Biochemist: The target is a translation elongation factor-like protein from the Patescibacteria group.

Target sequence: MDLPIGRVTHFYDKIGVAIVAIEKQTLKIGDKIKFSGHDQEFTQSVDSMQTEHQQIPEAKVGMVVGIQTERKVKENDRVFLVT

Starting minibinder: NIAEIVEENEPNFSPLEKRLLRLIRKAVREYRRGASKERAKELLDEVNDAMEDVYLEGSKHFWDLADYFEEESAPMAKDPEIRQKIEAARAGFQ

Predicted starting complex, target first:
Amino acid sequence: MDLPIGRVTHFYDKIGVAIVAIEKQTLKIGDKIKFSGHDQEFTQSVDSMQTEHQQIPEAKVGMVVGIQTERKVKENDRVFLVT
Amino acid sequence: NIAEIVEENEPNFSPLEKRLLRLIRKAVREYRRGASKERAKELLDEVNDAMEDVYLEGSKHFWDLADYFEEESAPMAKDPEIRQKIEAARAGFQ
Repeated sequence: MDLPIGRVTHFYDKIGVAIVAIEKQTLKIGDKIKFSGHDQEFTQSVDSMQTEHQQIPEAKVGMVVGIQTERKVKENDRVFLVT
Repeated sequence: NIAEIVEENEPNFSPLEKRLLRLIRKAVREYRRGASKERAKELLDEVNDAMEDVYLEGSKHFWDLADYFEEESAPMAKDPEIRQKIEAARAGFQ
């Protein structure tokens, strides 16, 4: 069951970092997430998250965080927690 | 004062650093002149792309320019969608 987390607000495509706005629930290191949009989907683990130049162990609703992605994503792709 | 630091170093900025600075100033100026939310977001996307380029060249001025961006764009950050664009720089780079 996929639970909504938020959406991609920007993608730094040269360094492979998606900027994700956390809108629905807390995201933690080790969670499995799905990126969905622009006619594609893929799932990956969250191995690191960052904001304010620091690695963080969890991201609460209202935060904007950087996540290294395994594939390219685009602005407004949706992010889900895979349970 | 970050504006003074940026002004002092500006003559020695690389072409990418100069472009980033110009884009920051343009986004802030157009916002102050009443740019739409959509236009402001487009300008901030250009700023964020330029930030990435300056970061990748190994700029020693990168964090000064990032701090300058945050400070100059602070009035724009009252809108949540615009704030998310501004906060992208804080979340994307180490």

Structural biologist: Every structure and binding outcome here is computed rather than measured.

Biochemist: After p.Trp63Lys/p.Ala91Thr in the binder, does predicted binding go down?

Structural biologist: Yes, it goes down. Lys63 gives up tryptophan's packing on target His53. In binder helix 5, Ala91 nestles against target Ile19, Thr51, Val64 and Val65; the branched threonine loses Thr51. Either swap could be responsible. The starting design remains our reference, the best so far.

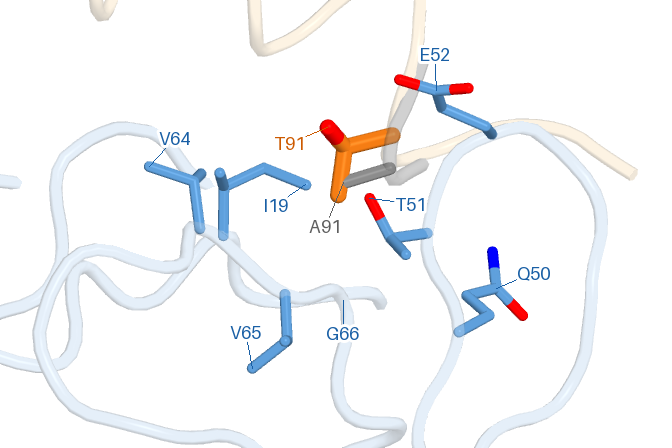
The p.Ala91Thr swap near target Ile19, Thr51 and Val64, with the old side chain gray, the new one orange and target residues blue. Throughout, dashed lines are the polar contacts of just the one model drawn; the description keeps to bonds found in a majority of the models.

Biochemist: Does p.Glu81Lys/p.Gln84Tyr/p.Arg90Tyr/p.Ala91Thr weaken or strengthen the modelled grip?

Structural biologist: It weakens it. Tyr84 packs more widely but drops the hydrogen bond to target Arg7. Tyr90 keeps its backbone bonds but cannot replace arginine's salt bridge to target Glu52. Thr91 again loses target Thr51, and Lys81 makes no lasting contact.

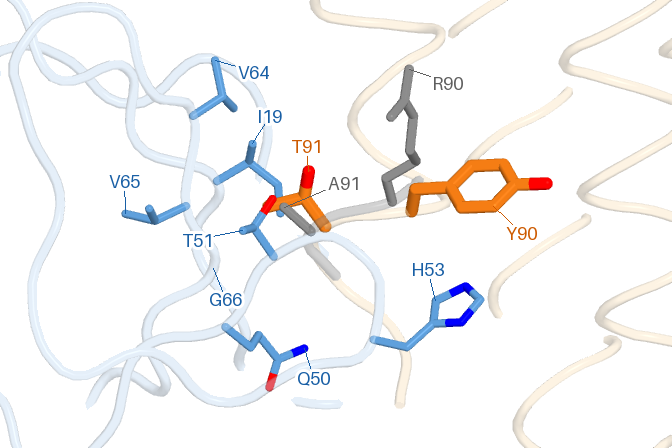
The p.Arg90Tyr/p.Ala91Thr swaps near target Thr51, His53 and Val64.

Biochemist: True or false: p.Phe93Met/p.Gln94Ile strengthens predicted binding.

Structural biologist: False; it gets weaker. In the binder's tail, Met93 covers target Tyr12 and Ile15 as phenylalanine does. Ile94 adds packing but cannot make glutamine's hydrogen bond to target Gln50. Binder Ala88 also loses its backbone bond to target Tyr12, so packing may not repay the polar losses.

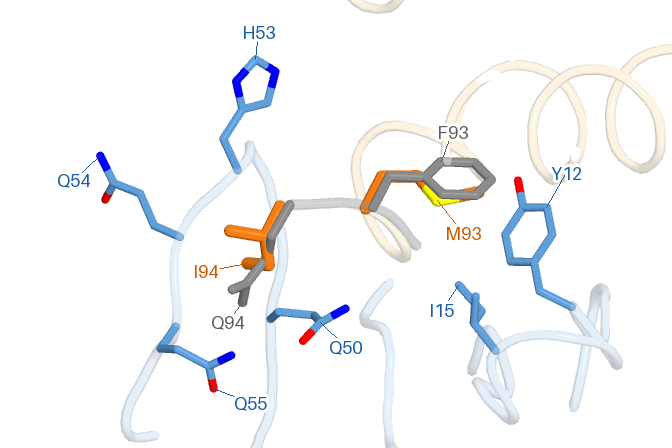
The p.Phe93Met/p.Gln94Ile swaps near target Tyr12, Ile15 and Gln50.

Biochemist: With p.Asp45Gln/p.Asn48Tyr/p.Glu81Asp/p.Ala91Ser, is binding expected to fall?

Structural biologist: Yes, sharply. Gln45 removes a negative charge near target Glu75, and Asp81 sits clear of the target. But Tyr48, in helix 3, loses asparagine's hydrogen bond to target Tyr12. Ser91 trades much of alanine's packing for hydrogen bonds, probably a poor bargain in a largely hydrophobic pocket.

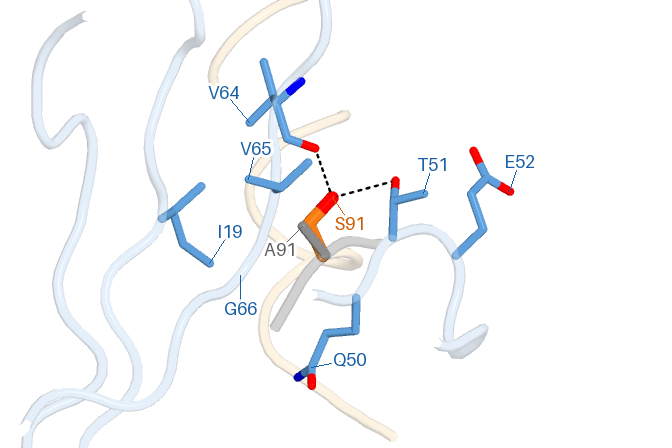
The p.Ala91Ser swap among target Ile19, Thr51, Val64 and Val65.

Biochemist: Which way does p.Asp45Asn/p.Trp63His/p.Gln84Asn/p.Glu87Lys move the predicted grip?

Structural biologist: It strengthens it, and this becomes the reference. Asn45 removes the repulsion with target Glu75, while His63 preserves packing on target His53. Asn84 gives up the bond to target Arg7 but packs on target Thr9 and Val64, and Lys87 still rests on that valine. Charge relief plausibly helps, although the previous step includes it too, and no swap is isolated.

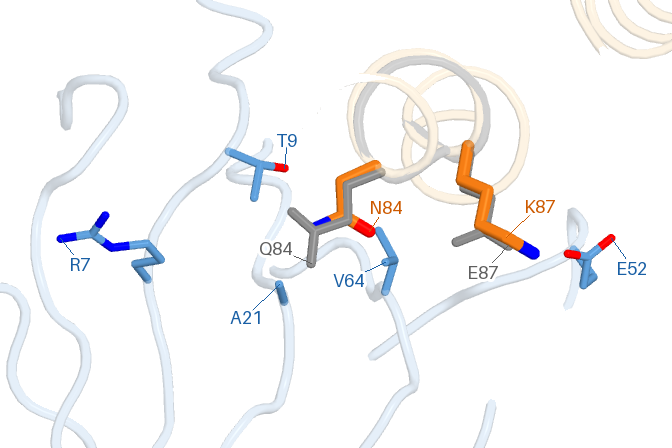
The p.Gln84Asn/p.Glu87Lys swaps near target Arg7, Thr9 and Val64.

Biochemist: True or false: p.Ala91Ile/p.Phe93Met improves computed binding.

Structural biologist: False; it weakens. Ile91 keeps alanine's contacts and reaches target Glu52, but binder His63, Asn84 and Lys87 all lose packing. Met93 lacks Phe93's backbone bond to target His53. Extra bulk in the pocket may shift the binder.

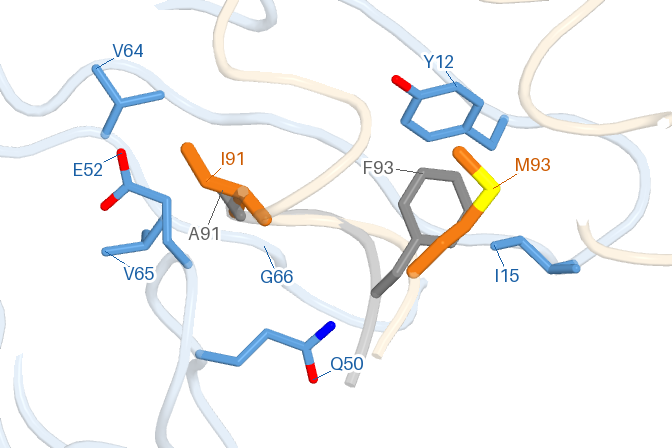
The p.Ala91Ile/p.Phe93Met swaps near target Tyr12, Ile15, Glu52 and Val64.

Biochemist: Does predicted binding drop after p.Glu52Asp/p.Phe93Tyr?

Structural biologist: Yes, steeply, and the binder can no longer be placed reliably. In the reference, binder Glu52 hydrogen-bonds to the backbone of the target's Asp13, Lys14 and Ile15 loop. The shorter aspartate may not reach, or Tyr93's hydroxyl may fit badly beside target Tyr12 and Ile15.

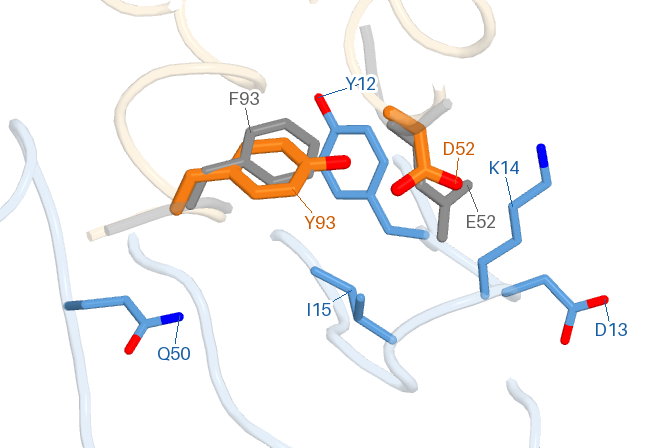
The p.Glu52Asp/p.Phe93Tyr swaps near target Tyr12, Asp13, Lys14 and Ile15.

Biochemist: Is the modelled hold weaker or stronger with p.Leu56Met/p.Ala91Arg?

Structural biologist: Much weaker. Leu56 packs on target Lys14 and Ile15, which methionine only grazes. Arg91 gains a backbone bond to target Gly66 but loses the one to target Gln50, along with packing on target Val65. A long, charged side chain seems ill suited there.

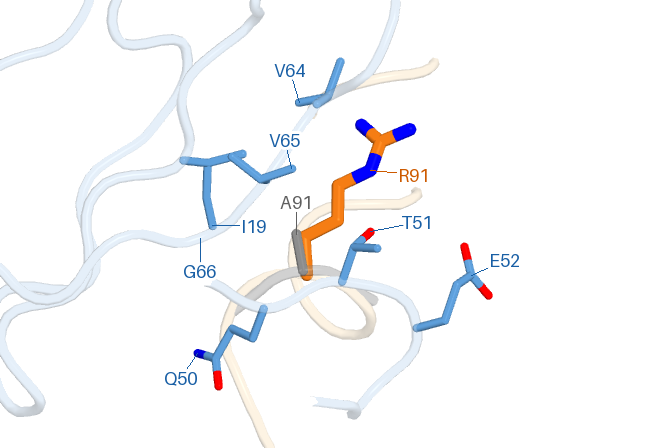
The p.Ala91Arg swap near target Gln50, Val65 and Gly66.

Biochemist: True or false: p.Ala40Leu/p.Phe62His strengthens predicted binding.

Structural biologist: True, it improves, giving a new reference. Neither new residue steadily touches the target, and Phe62 only brushes target His53 beforehand. Elsewhere, binder Tyr55 gains packing on target Ile15, and binder Asp67 and Arg90 engage target His53, while other contacts vanish, including Arg90's salt bridge. The effect looks indirect; the contacts don't settle its cause.

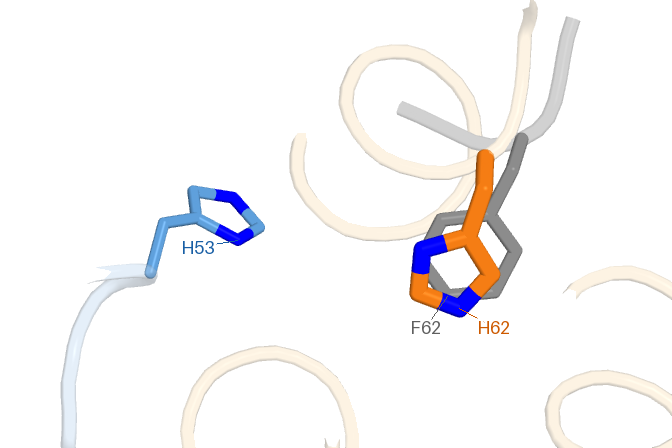
The p.Phe62His swap beside target His53.

Biochemist: After p.Asn48Phe/p.Glu52Tyr/p.Asn84Met/p.Ala89Met, does computed binding decline?

Structural biologist: Yes, greatly, with no trustworthy bound arrangement. Phe48 cannot make asparagine's hydrogen bond to target Tyr12, and Tyr52 removes the carboxylate holding the target loop. The methionines enlarge residues lying against target Thr9, Val64 and Tyr12. Any of these might disrupt the fit.

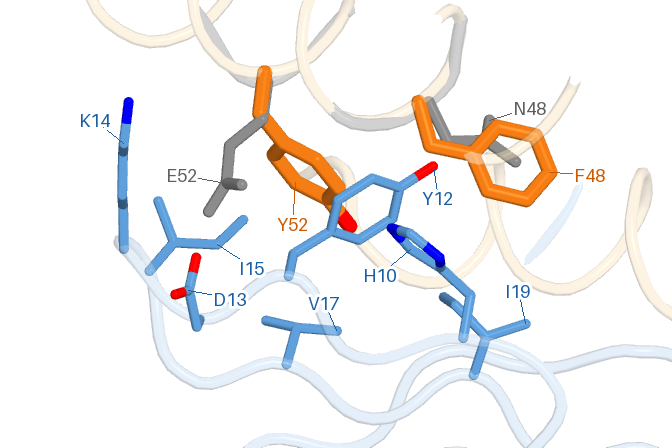
The p.Asn48Phe/p.Glu52Tyr swaps, laid onto the reference's pose, near target His10, Tyr12 and Lys14.

Biochemist: Does p.Arg39Glu/p.Met51Leu loosen or tighten the predicted grip?

Structural biologist: Neither; it is essentially unchanged, so the reference stays. Both helix 3 positions lack steady target contact before and after, which probably explains why even a charge reversal is tolerated.

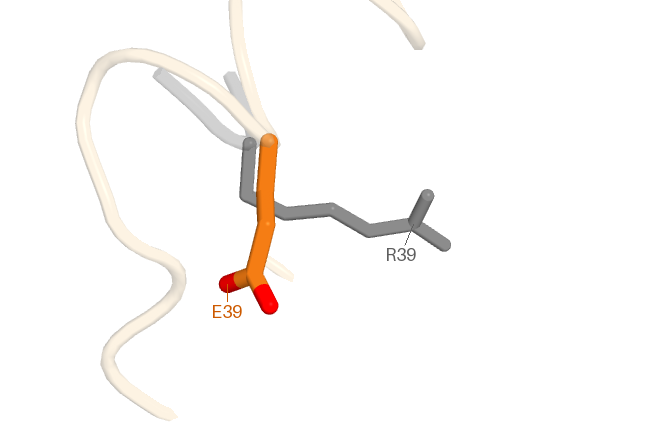
The p.Arg39Glu swap, with no target residue close enough to draw.

Biochemist: True or false: p.Met51Leu/p.Lys60Glu raises predicted affinity.

Structural biologist: False; it stays about the same. Leu51 and the loop residue Glu60 make no lasting target contact, like the residues they replace. Binder Arg90 regains its salt bridge to target Glu52, while binder Ala89 loses its backbone bond to target Tyr12.

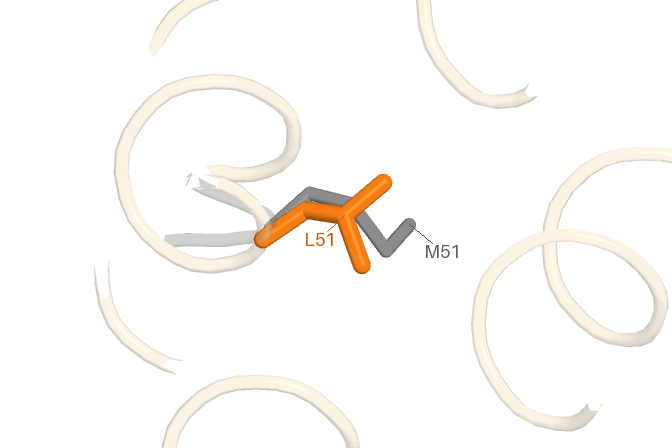
The p.Met51Leu swap, with no target residue within drawing range.

Biochemist: Does modelled binding go down with p.Glu17Asp/p.Met51Leu?

Structural biologist: No, it stays level. Position 17, in helix 2, remains acidic and out of contact. Leu51 just skims target Tyr12, and Ala89's bond again disappears without evident cost.

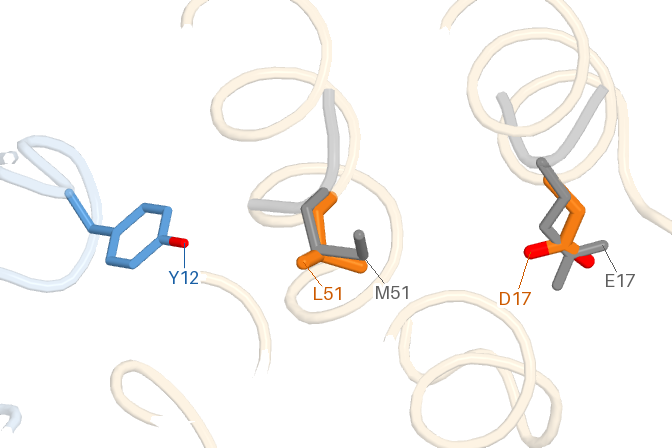
The p.Glu17Asp/p.Met51Leu swaps, with target Tyr12 drawn.

Biochemist: Is p.Met51Leu/p.Phe69His expected to weaken or strengthen the hold?

Structural biologist: Neither, so the reference stands. Neither position steadily contacts the target, before or after. Binder Gln94 gains a hydrogen bond to target Gln50, while several contacts with target Tyr12 go, including Asn48's hydrogen bond. That bond alone therefore seems dispensable.

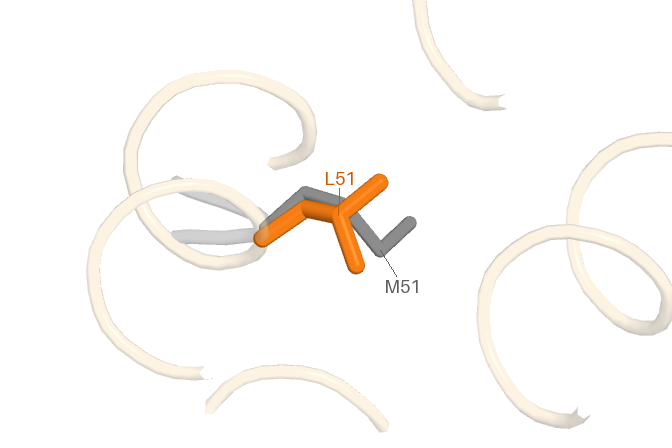
The p.Met51Leu swap, with no target residue near enough to show.

Biochemist: True or false: p.Asp67Glu/p.Arg83Asp/p.Arg90Glu/p.Ala91Thr strengthens computed binding.

Structural biologist: False; it gets far weaker. Glu67 loses aspartate's hydrogen bond to target His53, and Asp83 loses a faint contact. Glu90 forfeits arginine's backbone bonds and, along with binder Glu70, brings negative charge near target Glu52, making repulsion a likely contributor. Thr91 keeps the pocket contacts, but binder Asn84 and Lys87 slip off target Val64.

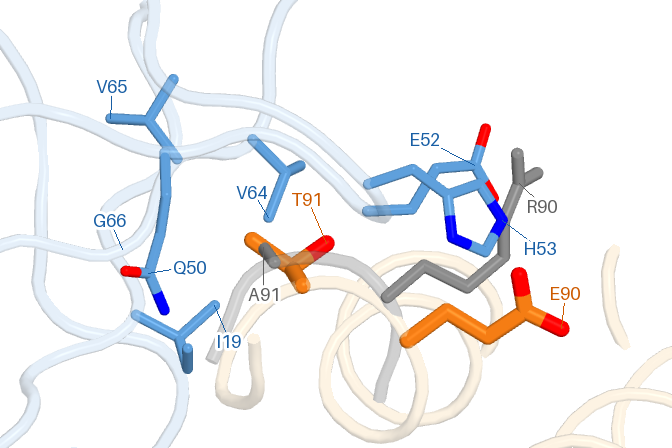
The p.Arg90Glu/p.Ala91Thr swaps near target Glu52, His53 and Val64.

Biochemist: Does predicted binding fall after p.Asn48Trp/p.Gly92Trp?

Structural biologist: Yes, by a wide margin. Trp48 still packs on target His10 and Tyr12 but lacks the hydrogen bond. Trp92 presses on target Ile15, Val17 and Gln50, which glycine hardly touches. Binder Glu52 loses its bond to target Asp13, and binder Tyr55 and Asp67 lose their contacts, suggesting that the bulky rings pry the interface apart.

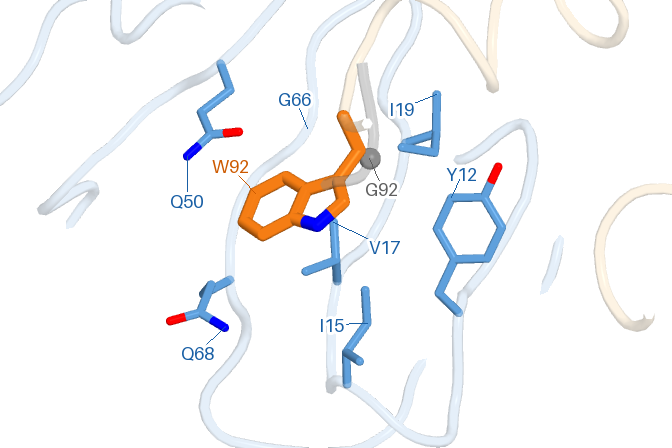
The p.Gly92Trp swap near target Ile15, Val17 and Gln50.

Biochemist: Which design comes out best, then?

Structural biologist: The reference carrying p.Ala40Leu/p.Asp45Asn/p.Phe62His/p.Trp63His/p.Gln84Asn/p.Glu87Lys. It is predicted to bind far better than the start, with a confidently modelled interface.

Final sequence: NIAEIVEENEPNFSPLEKRLLRLIRKAVREYRRGASKERLKELLNEVNDAMEDVYLEGSKHHHDLADYFEEESAPMAKDPEIRNKIKAARAGFQ

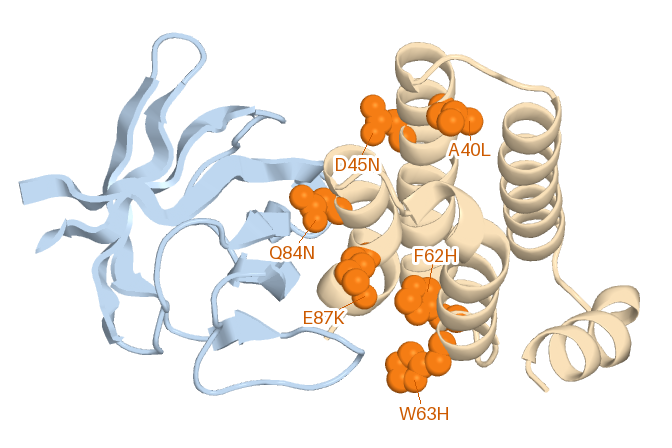
The whole final complex, target pale blue and binder pale orange, with side chains that differ from the start as orange spheres.

Biochemist: What does this target want from a binder?

Structural biologist: The predictions favor a close fit, with the caveat that swaps always come in groups. On binder helix 3, that means a compact, polar Asn48 against target His10 and Tyr12, and Glu52 reaching the target loop's backbone. Binder Asp53 pairs with target Lys14, while binder Tyr55, Leu56 and Phe93 supply hydrophobic packing around target Ile15. On helix 4, polar His63 and Asp67 meet target His53.

On helix 5, the predictions favor small residues at 88, 89, 91 and 92, which let the backbone approach target Tyr12 and Gln50; every design replacing Ala91 fares worse. Binder Asn84 and Lys87 rest on target Val64, binder Lys85 pairs with target Glu75, and binder Arg90 lies along target Glu52 and His53. The models argue against aromatic bulk at 48 or 92, shortening or replacing binder Glu52, and placing acidic side chains near target Glu52 or Glu75.